# Designing a nanobody against a phage gp6-like head-tail connector protein

The target was the phage gp6-like head-tail connector protein from Eubacteriales.

Target sequence: MKVSEIEEMYLIDYLRLDDPEEAEKREIGIALVSAREYVKTYTGLSEEEIDQHEDITIAVCILVADMFENKSLYLDYKSKETNKTVEAILGMHSVNLI

Starting nanobody, numbered sequentially along the chain: QVQLVESGGGLVQAGGSLRLSCAASGFIDHIFLMNWFRRAPGKEREFVAAIMDPDGKTFYTDSVQGRFTISRDHAKNTVSLQMNSLRPEDTAVYYCAANTYYNRRGSEYWGQGTRVTVSA

Backbone model:
Amino acid sequence: MKVSEIEEMYLIDYLRLDDPEEAEKREIGIALVSAREYVKTYTGLSEEEIDQHEDITIAVCILVADMFENKSLYLDYKSKETNKTVEAILGMHSVNLI
Amino acid sequence: QVQLVESGGGLVQAGGSLRLSCAASGFIDHIFLMNWFRRAPGKEREFVAAIMDPDGKTFYTDSVQGRFTISRDHAKNTVSLQMNSLRPEDTAVYYCAANTYYNRRGSEYWGQGTRVTVSA
């Protein structure tokens, strides 16, 4: 599954939300957009290049969960330790190493 | 709250196969992702493979695609990594990891690792 193919319903199931409220659905949608932007900034890759690496989908899903947990939908992740799975995956694909 | 124990590592010749296993115990009902990482001597940790709930979707890093297969046995609470067509560059300590998500809280757990050595 590519990053561009991630659907809100998949994230609802992934987060194990039973019958989420409309506010929670909106939070998930915003978190998904934020996670995609974080990945682009971290890696320096285009959306098309990101879609060539399906392992990045795992990183996006974890980021959505983290943003949903904190109710923080902005790029202020640095107040919390980054998940080691996310760091390992994004680091392998980043062109921003200089 | 989650304990992970890897097994199945060892010495194998290039072109050979090996099957790693990871047994999960403790507070396992909310594991949504299980994955394998590896760390080669003097190198940083590399993602290898993952399997996700709810649908059992699998993911692989490019270098192992088509050679490695991750699988999960929910009845035994284990995840396995079947490694075929092994190469010397696959030599590493392999770690199992699990990610949980419960009551809007996420956690990440790691095993101790199992050594895989692939000889030329």
């Amino acid at each position: 599954m590519k990053v561009s193919e991630i659907e809100e319903m998949y994230l609802i199931d992934y987060l194990r939300l039973d019958d989420p409220e409309e506010a929670e659905k909106r939070e998930i949608g915003i978190a998904l957009v934020s996670a995609r932007e974080y990945v682009k900034t971290y890696t320096g890759l285009s959306e098309e290049e990101i879609d060539q690496h399906e392992d990045i989908t795992i990183a996006v899903c974890i980021l959505v969960a983290d943003m949903f947990e904190n109710k923080s939908l902005y790029l202020d992740y640095k107040s919390k330790e980054t998940n080691k799975t996310v760091e390992a995956i994004l680091g392998m694909h980043s062109v921003n190493l200089i | 709250q989650v304990q992970l124990v890897e097994s199945g590592g060892g010495l194998v010749q290039a072109g050979g196969s090996l099957r790693l296993s990871c047994a999960a115990s403790g507070f396992i009902d909310h594991i949504f992702l299980m994955n394998w990482f590896r760390r080669a001597p003097g190198k940083e940790r590399e993602f290898v493979a993952a399997i996700m709930d709810p649908d059992g979707k699998t993911f692989y890093t490019d270098s192992v695609q088509g050679r490695f297969t991750i699988s999960r046995d929910h009845a035994k609470n284990t995840v396995s990594l079947q490694m075929n067509s092994l190469r010397p560059e696959d030599t590493a300590v392999y770690y199992c990891a699990a990610n949980t998500y419960y009551n809007r809280r996420g956690s990440e757990y790691w095993g101790q690792g199992t050594r895989v050595t692939v000889s030329a």

All structures and effects on binding described here were predicted by a model, not measured in a laboratory.

## The CDR2 and CDR3 loops

Step 1 changed D to F at position 55 and K to F at position 57, both in the binder's CDR2, and predicted binding was reduced. Neither the starting design nor this more aromatic variant could be placed reliably on the target, so contacts offered no explanation. The start remained the incumbent, the best design so far.

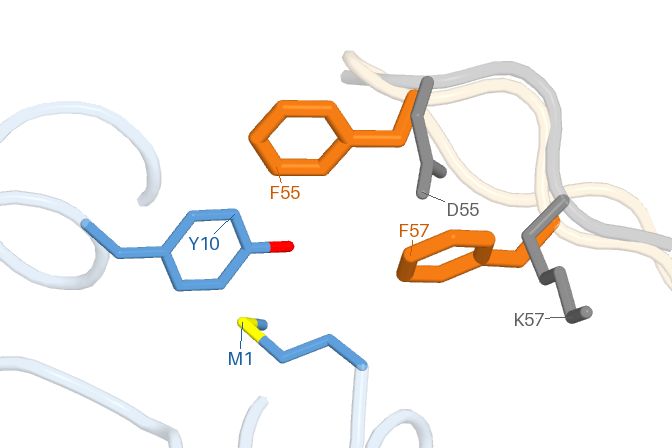
D to F at position 55 and K to F at position 57 near target M1 and Y10, with the old binder overlaid on the new pose (old side chains gray, new ones orange, target residues blue). Dashes in these pictures mark polar contacts in a single prediction; the text follows the consensus of the predictions, so the two can differ.

Step 2 paired F to M at position 59 in CDR2 with E to Y at position 108 in CDR3, and the variant ranked worse. Its placement was again uncertain, and both mutations were dropped.

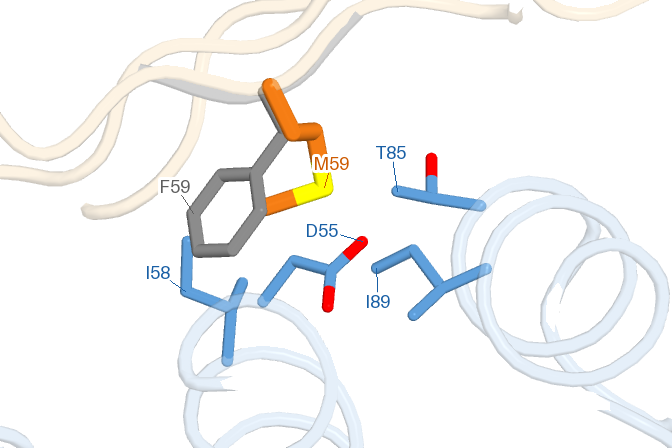
F to M at position 59 near target D55, I58, T85 and I89, with the old binder overlaid on the new pose.

Step 3 introduced P to H at position 54 in CDR2 and G to Y at position 106 in CDR3, giving a large predicted gain. A credible complex appeared. Binder H54 lay against target Y10, D13 and Y14, while binder Y106 covered target I62, A65 and D66 and hydrogen-bonded through its backbone to target E69. Both rings plausibly supplied surface to rest on the target's helices, though their contributions could not be separated. This design became the incumbent.

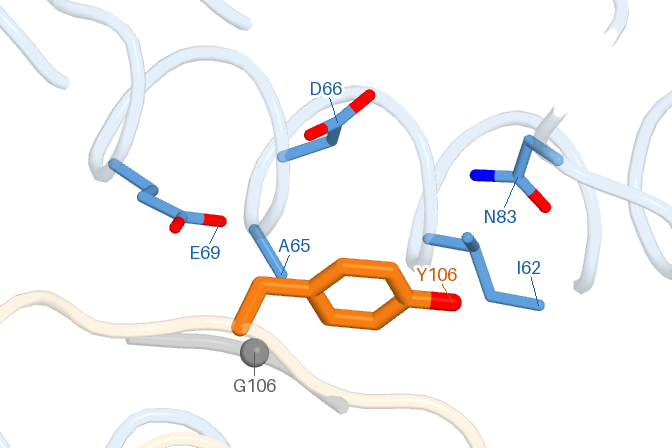
G to Y at position 106 beside target I62, A65, D66 and E69.

## The surface around target Y14 and I58

Step 4 combined A to Y at position 50 with F to M at position 59, both in CDR2, and the modelled interaction became much weaker. In the incumbent, both residues touched target I58, and F59 also reached target M1, E54 and T57. The variant had no dependable placement and was discarded. Tyrosine may have crowded the space alanine occupied, but either mutation could have been responsible.

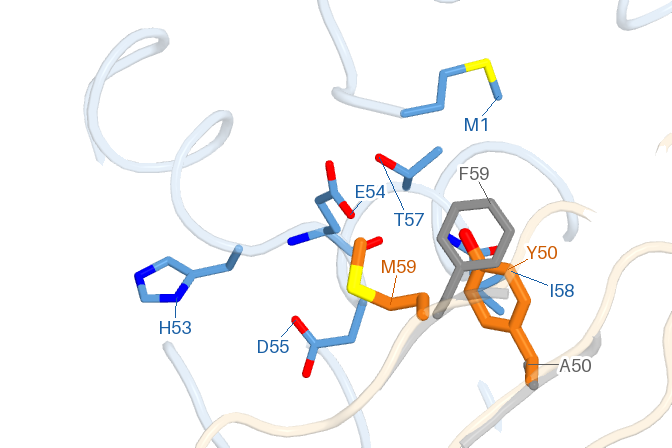
A to Y at position 50 and F to M at position 59, overlaid on the earlier pose near target M1, E54, T57 and I58.

Step 5 changed only F to I at position 32 in CDR1, and predicted binding improved. The phenylalanine had touched target Y14 and A65, whereas isoleucine kept only Y14. Binder M52 also lost target Y10, and binder Y106 lost target D66. These losses did not explain the gain, although a smaller aliphatic side chain may have fitted more comfortably. I32 was carried forward.

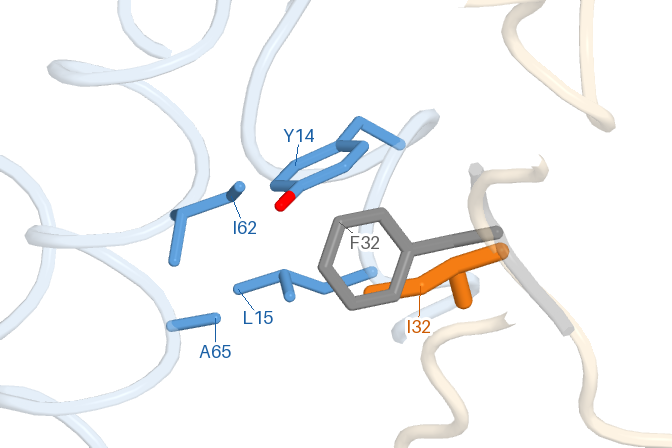
F to I at position 32 beside target Y14, L15, I62 and A65.

Step 6 tried K to L at position 57 in CDR2 with Y to W at position 101 in CDR3, producing a predicted loss. Tryptophan kept the tyrosine's contacts with target L15 and F68 and added A65 and E69. However, leucine retained target M1 without the lysine's contact to target Y10, and binder F47 left target I58. Wider coverage at one position did not ensure a better design, and the incumbent stood.

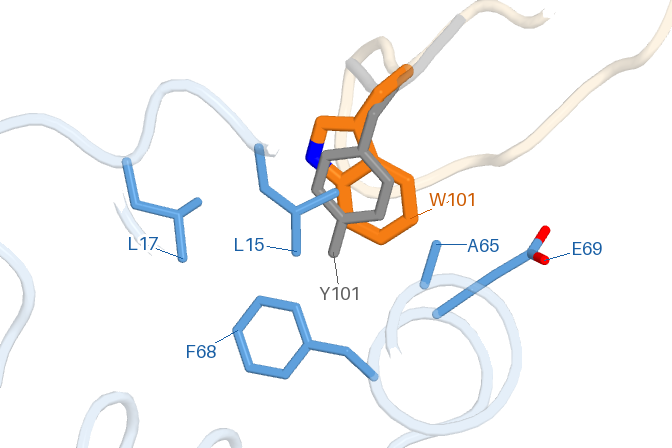
Y to W at position 101 among target L15, A65, F68 and E69.

Step 7 made L to T at position 33 in CDR1 and H to V at position 54, and the design ranked worse. Valine met the same target residues as histidine. Threonine, however, gave up the leucine's contacts with target I58 and I62 and only grazed target Y14. A short, polar side chain probably suited those isoleucines poorly, though this was not tested alone. Neither mutation was kept.

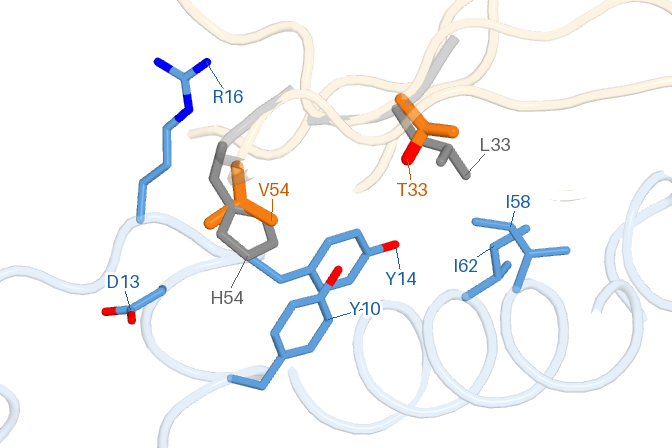
L to T at position 33 and H to V at position 54 near target Y10, D13, Y14, I58 and I62.

Step 8 changed A to S at position 50 and D to E at position 53 in CDR2, and the result was expected to be a stronger binder. Serine stayed against target I58. The aspartate's salt bridge to target R16 gave way to a marginal glutamate contact, while binder I32 gained target L15 and R16. Closer CDR1 packing may have outweighed the lost bridge, but neither mutation could be credited alone. Both entered the incumbent.

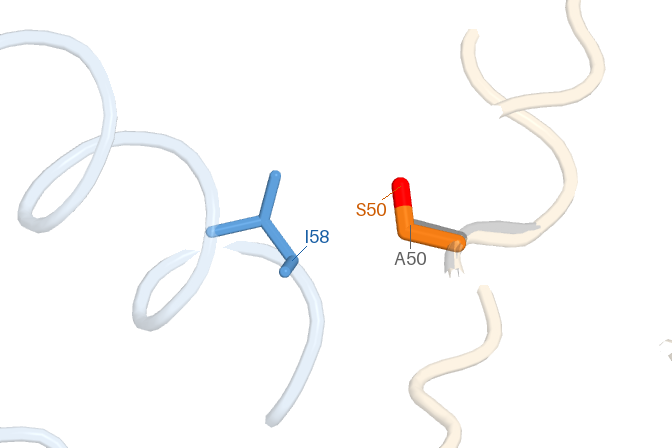
A to S at position 50 beside target I58.

Step 9 introduced L to W at position 33 and D to W at position 55, and predicted binding fell sharply. Binder L33 had nestled among target Y14, I58 and I62, and binder D55 had hydrogen-bonded to target Y10. The variant could not be positioned with confidence, perhaps because one or both sites could not accommodate tryptophan, and it was rejected.

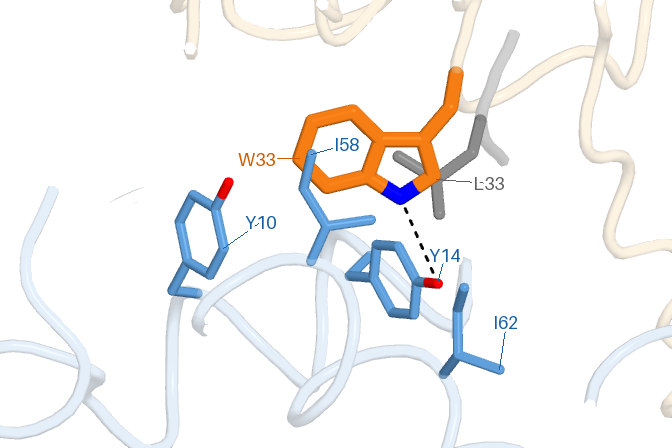
L to W at position 33 near target Y10, Y14, I58 and I62.

## CDR3 and its neighbouring loops

Step 10 changed Y to L at position 106 and left predicted binding essentially unchanged. Leucine still touched target A65 and D66 and kept the backbone hydrogen bond to target E69, although it no longer packed against that residue. Binder I32 and F47 also shed contacts. The aromatic ring appeared dispensable, but the incumbent retained Y106.

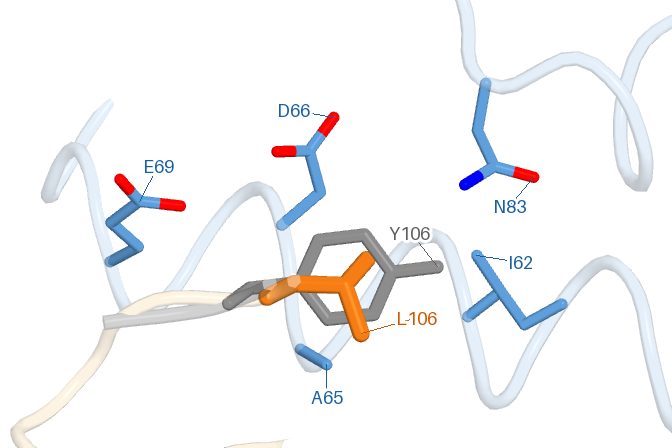
Y to L at position 106 beside target I62, A65, D66 and E69.

Step 11 combined I to F at position 31 in CDR1 with Y to F at position 106, and the design ranked about the same. Position 31 bonded to target R16 through its backbone both before and after, which may explain its tolerance. Binder F106 preserved the tyrosine's contacts and added target I62, suggesting that the hydroxyl contributed little. The incumbent stayed.

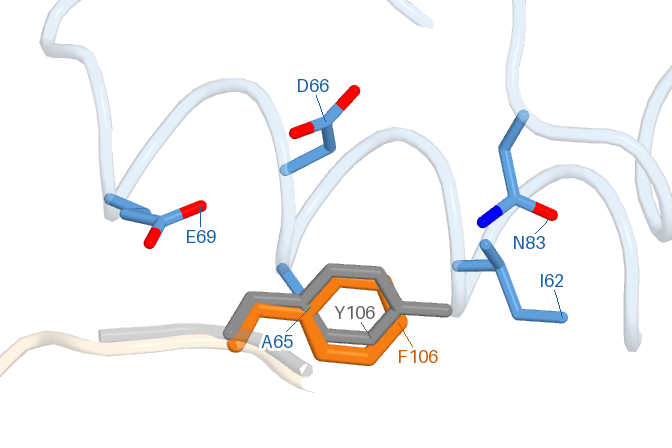
Y to F at position 106 beside target I62, A65, D66 and E69.

Step 12 paired S to I at position 50 with Y to H at position 101, for a large predicted loss. The serine had adjoined target I58, and the tyrosine had covered target L15, A65 and F68. No reliable complex remained. Extra bulk at position 50, poorer coverage of the nonpolar patch by histidine, or both could have contributed, and the pair was dropped.

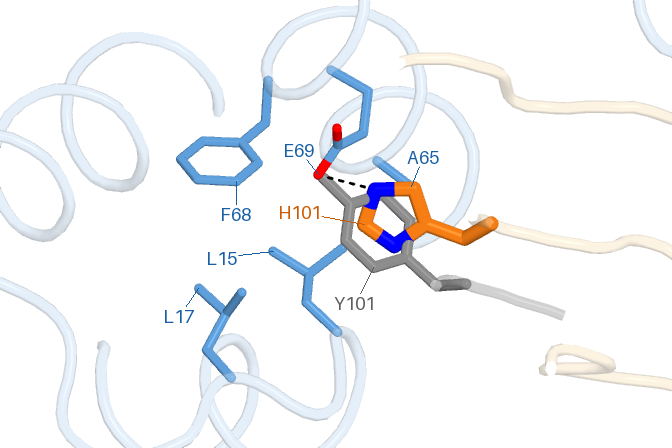
Y to H at position 101 near target L15, A65, F68 and E69.

Step 13 made M to D at position 52 in CDR2 and E to R at position 108, and the variant was expected to be a much weaker binder. Methionine had rested against target Y14 and C61, and glutamate had hydrogen-bonded to target T85. The placement now became uncertain. Burying a carboxylate and replacing a hydrogen-bond acceptor with a donor were both plausible costs. Neither mutation was retained.

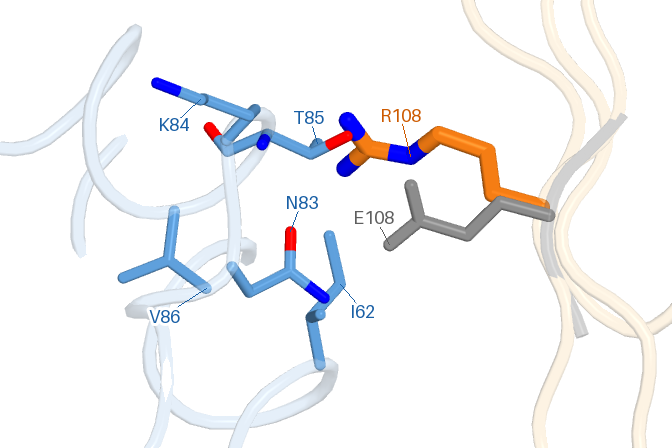
E to R at position 108, overlaid on the earlier pose near target N83, K84 and T85.

## Nonpolar patches and their polar edges

Step 14 changed F to V at position 59, and the modelled interaction weakened. Valine kept target E54 and I58 and picked up target D55, but no longer reached target M1 or T57. Neighbouring binder Y60 lost its backbone hydrogen bond to target E54, and binder Y101 lost target A65. The broad ring apparently spanned this patch better, so F59 stayed.

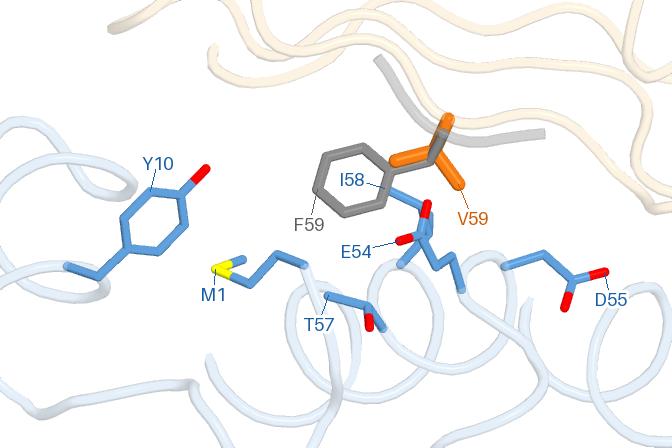
F to V at position 59 near target M1, E54, D55, T57 and I58.

Step 15 introduced I to L at position 32 and Y to R at position 101, with no clear change in predicted binding. Leucine preserved the contacts with target Y14, L15 and R16. Arginine left target A65 and F68 but stayed against target L15, hydrogen-bonded to its backbone and formed a salt bridge with target E69. Meanwhile, binder R104 lost its salt bridge to target E27 and its hydrogen bond to the backbone of target F68. Gains and losses may have cancelled, and the incumbent was kept.

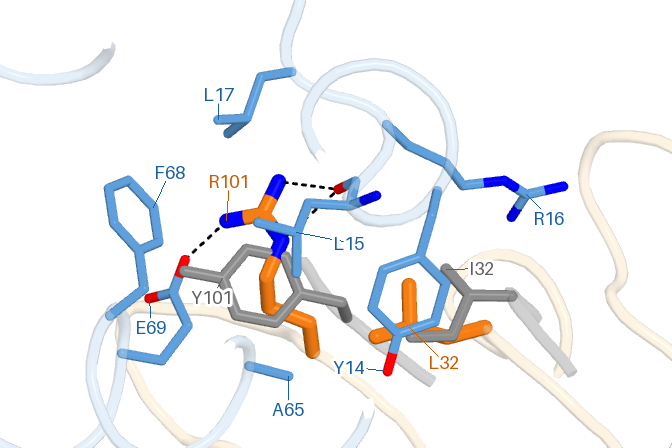
I to L at position 32 and Y to R at position 101 near target Y14, L15, R16, F68 and E69.

Step 16 tried L to Y at position 33 with Y to L at position 101, and the variant ranked far worse. The original residues had covered the nonpolar patches around target I58 and F68, respectively. With no trustworthy pose after the swap, crowding at position 33 and insufficient reach at position 101 remained conjectures. The pair was discarded.

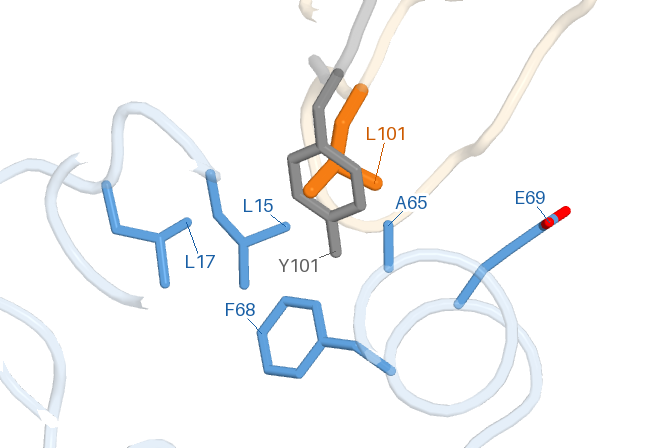
Y to L at position 101 near target L15, A65, F68 and E69.

Step 17 changed D to R at position 55 alone, and predicted binding was greatly reduced. Aspartate had both touched and hydrogen-bonded to target Y10, whereas arginine merely brushed target D13. Binder H54 also lost target Y10 and Y14, and framework residue F37 lost target A88. The short acceptor probably helped seat this part of CDR2, and it was retained.

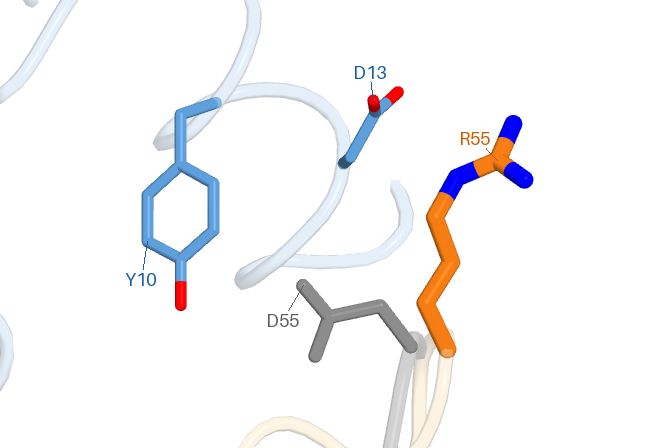
D to R at position 55 near target Y10 and D13.

Step 18 changed S to E at position 50, causing a large predicted loss. Serine had sat against target I58, but with glutamate the binder could no longer be placed reliably. A longer, charged side chain was probably hard to accommodate beside that isoleucine. The incumbent stood.

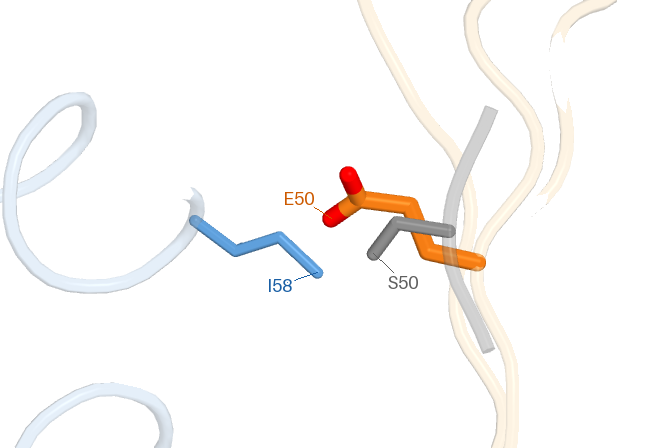
S to E at position 50 beside target I58.

Step 19 combined S to W at position 50 with M to W at position 52, and the modelled interaction became far weaker. The old side chains had met target I58, Y14 and C61, and the variant lacked a convincing pose. Two large rings likely overfilled this space, consistent with every earlier variant that put more bulk than serine at position 50. Both were rejected.

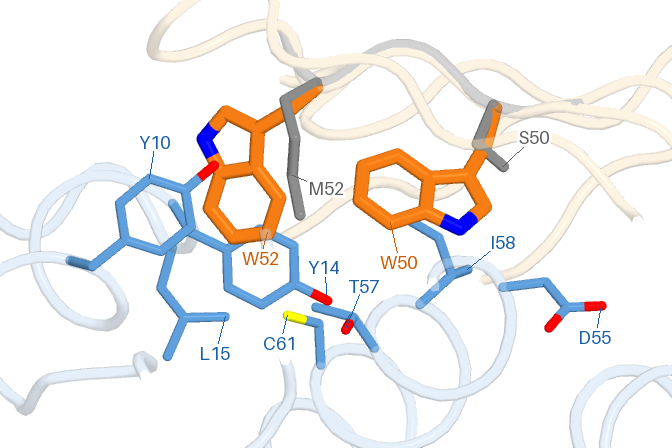
S to W at position 50 and M to W at position 52, overlaid on the earlier pose near target Y14, I58 and C61.

## The whole interface

The best design was the incumbent established at step 8. It carried F to I at position 32, A to S at position 50, D to E at position 53, P to H at position 54 and G to Y at position 106. It ranked far better than the start, and its predicted interface was moderately confident.

Final sequence: QVQLVESGGGLVQAGGSLRLSCAASGFIDHIILMNWFRRAPGKEREFVASIMEHDGKTFYTDSVQGRFTISRDHAKNTVSLQMNSLRPEDTAVYYCAANTYYNRRYSEYWGQGTRVTVSA

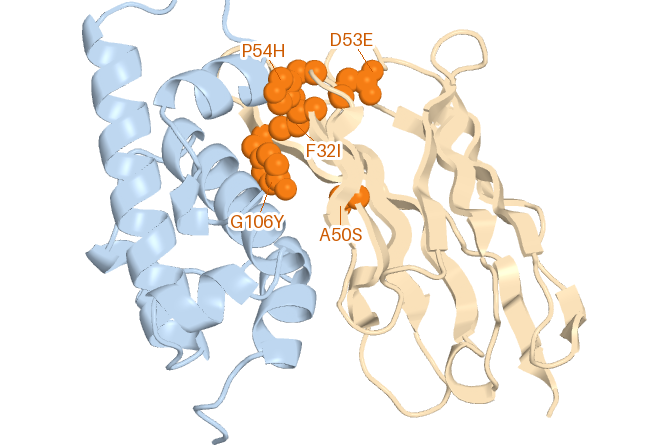
The final complex, with the target pale blue, the binder pale orange and side chains that differ from the start shown as orange spheres.

The predictions favored closely fitted, mostly nonpolar side chains against target Y14, I58, C61 and I62. On the binder, that meant isoleucine or leucine at 32, leucine at 33, a small residue at 50, methionine at 52 and phenylalanine at 59, although the evidence for 33 and 52 came only from paired mutations. Framework residues F37 and F47 extended this surface to target A88 and I89.

Near target Y10, the predictions favored the binder's hydrogen-bonding D55 alongside H54. In CDR3, position 106 accepted tyrosine, phenylalanine or leucine, each preserving the backbone bond to target E69. Position 101 was served by tyrosine or, in one paired test, arginine, while binder R104 and E108 supplied polar links to target E27 and T85.

The clearest things to avoid were glutamate at 50, arginine at 55 and shrinking 59 to valine. Less directly, the predictions also disfavored bulk at 50, large rings or threonine at 33, and aspartate or tryptophan at 52.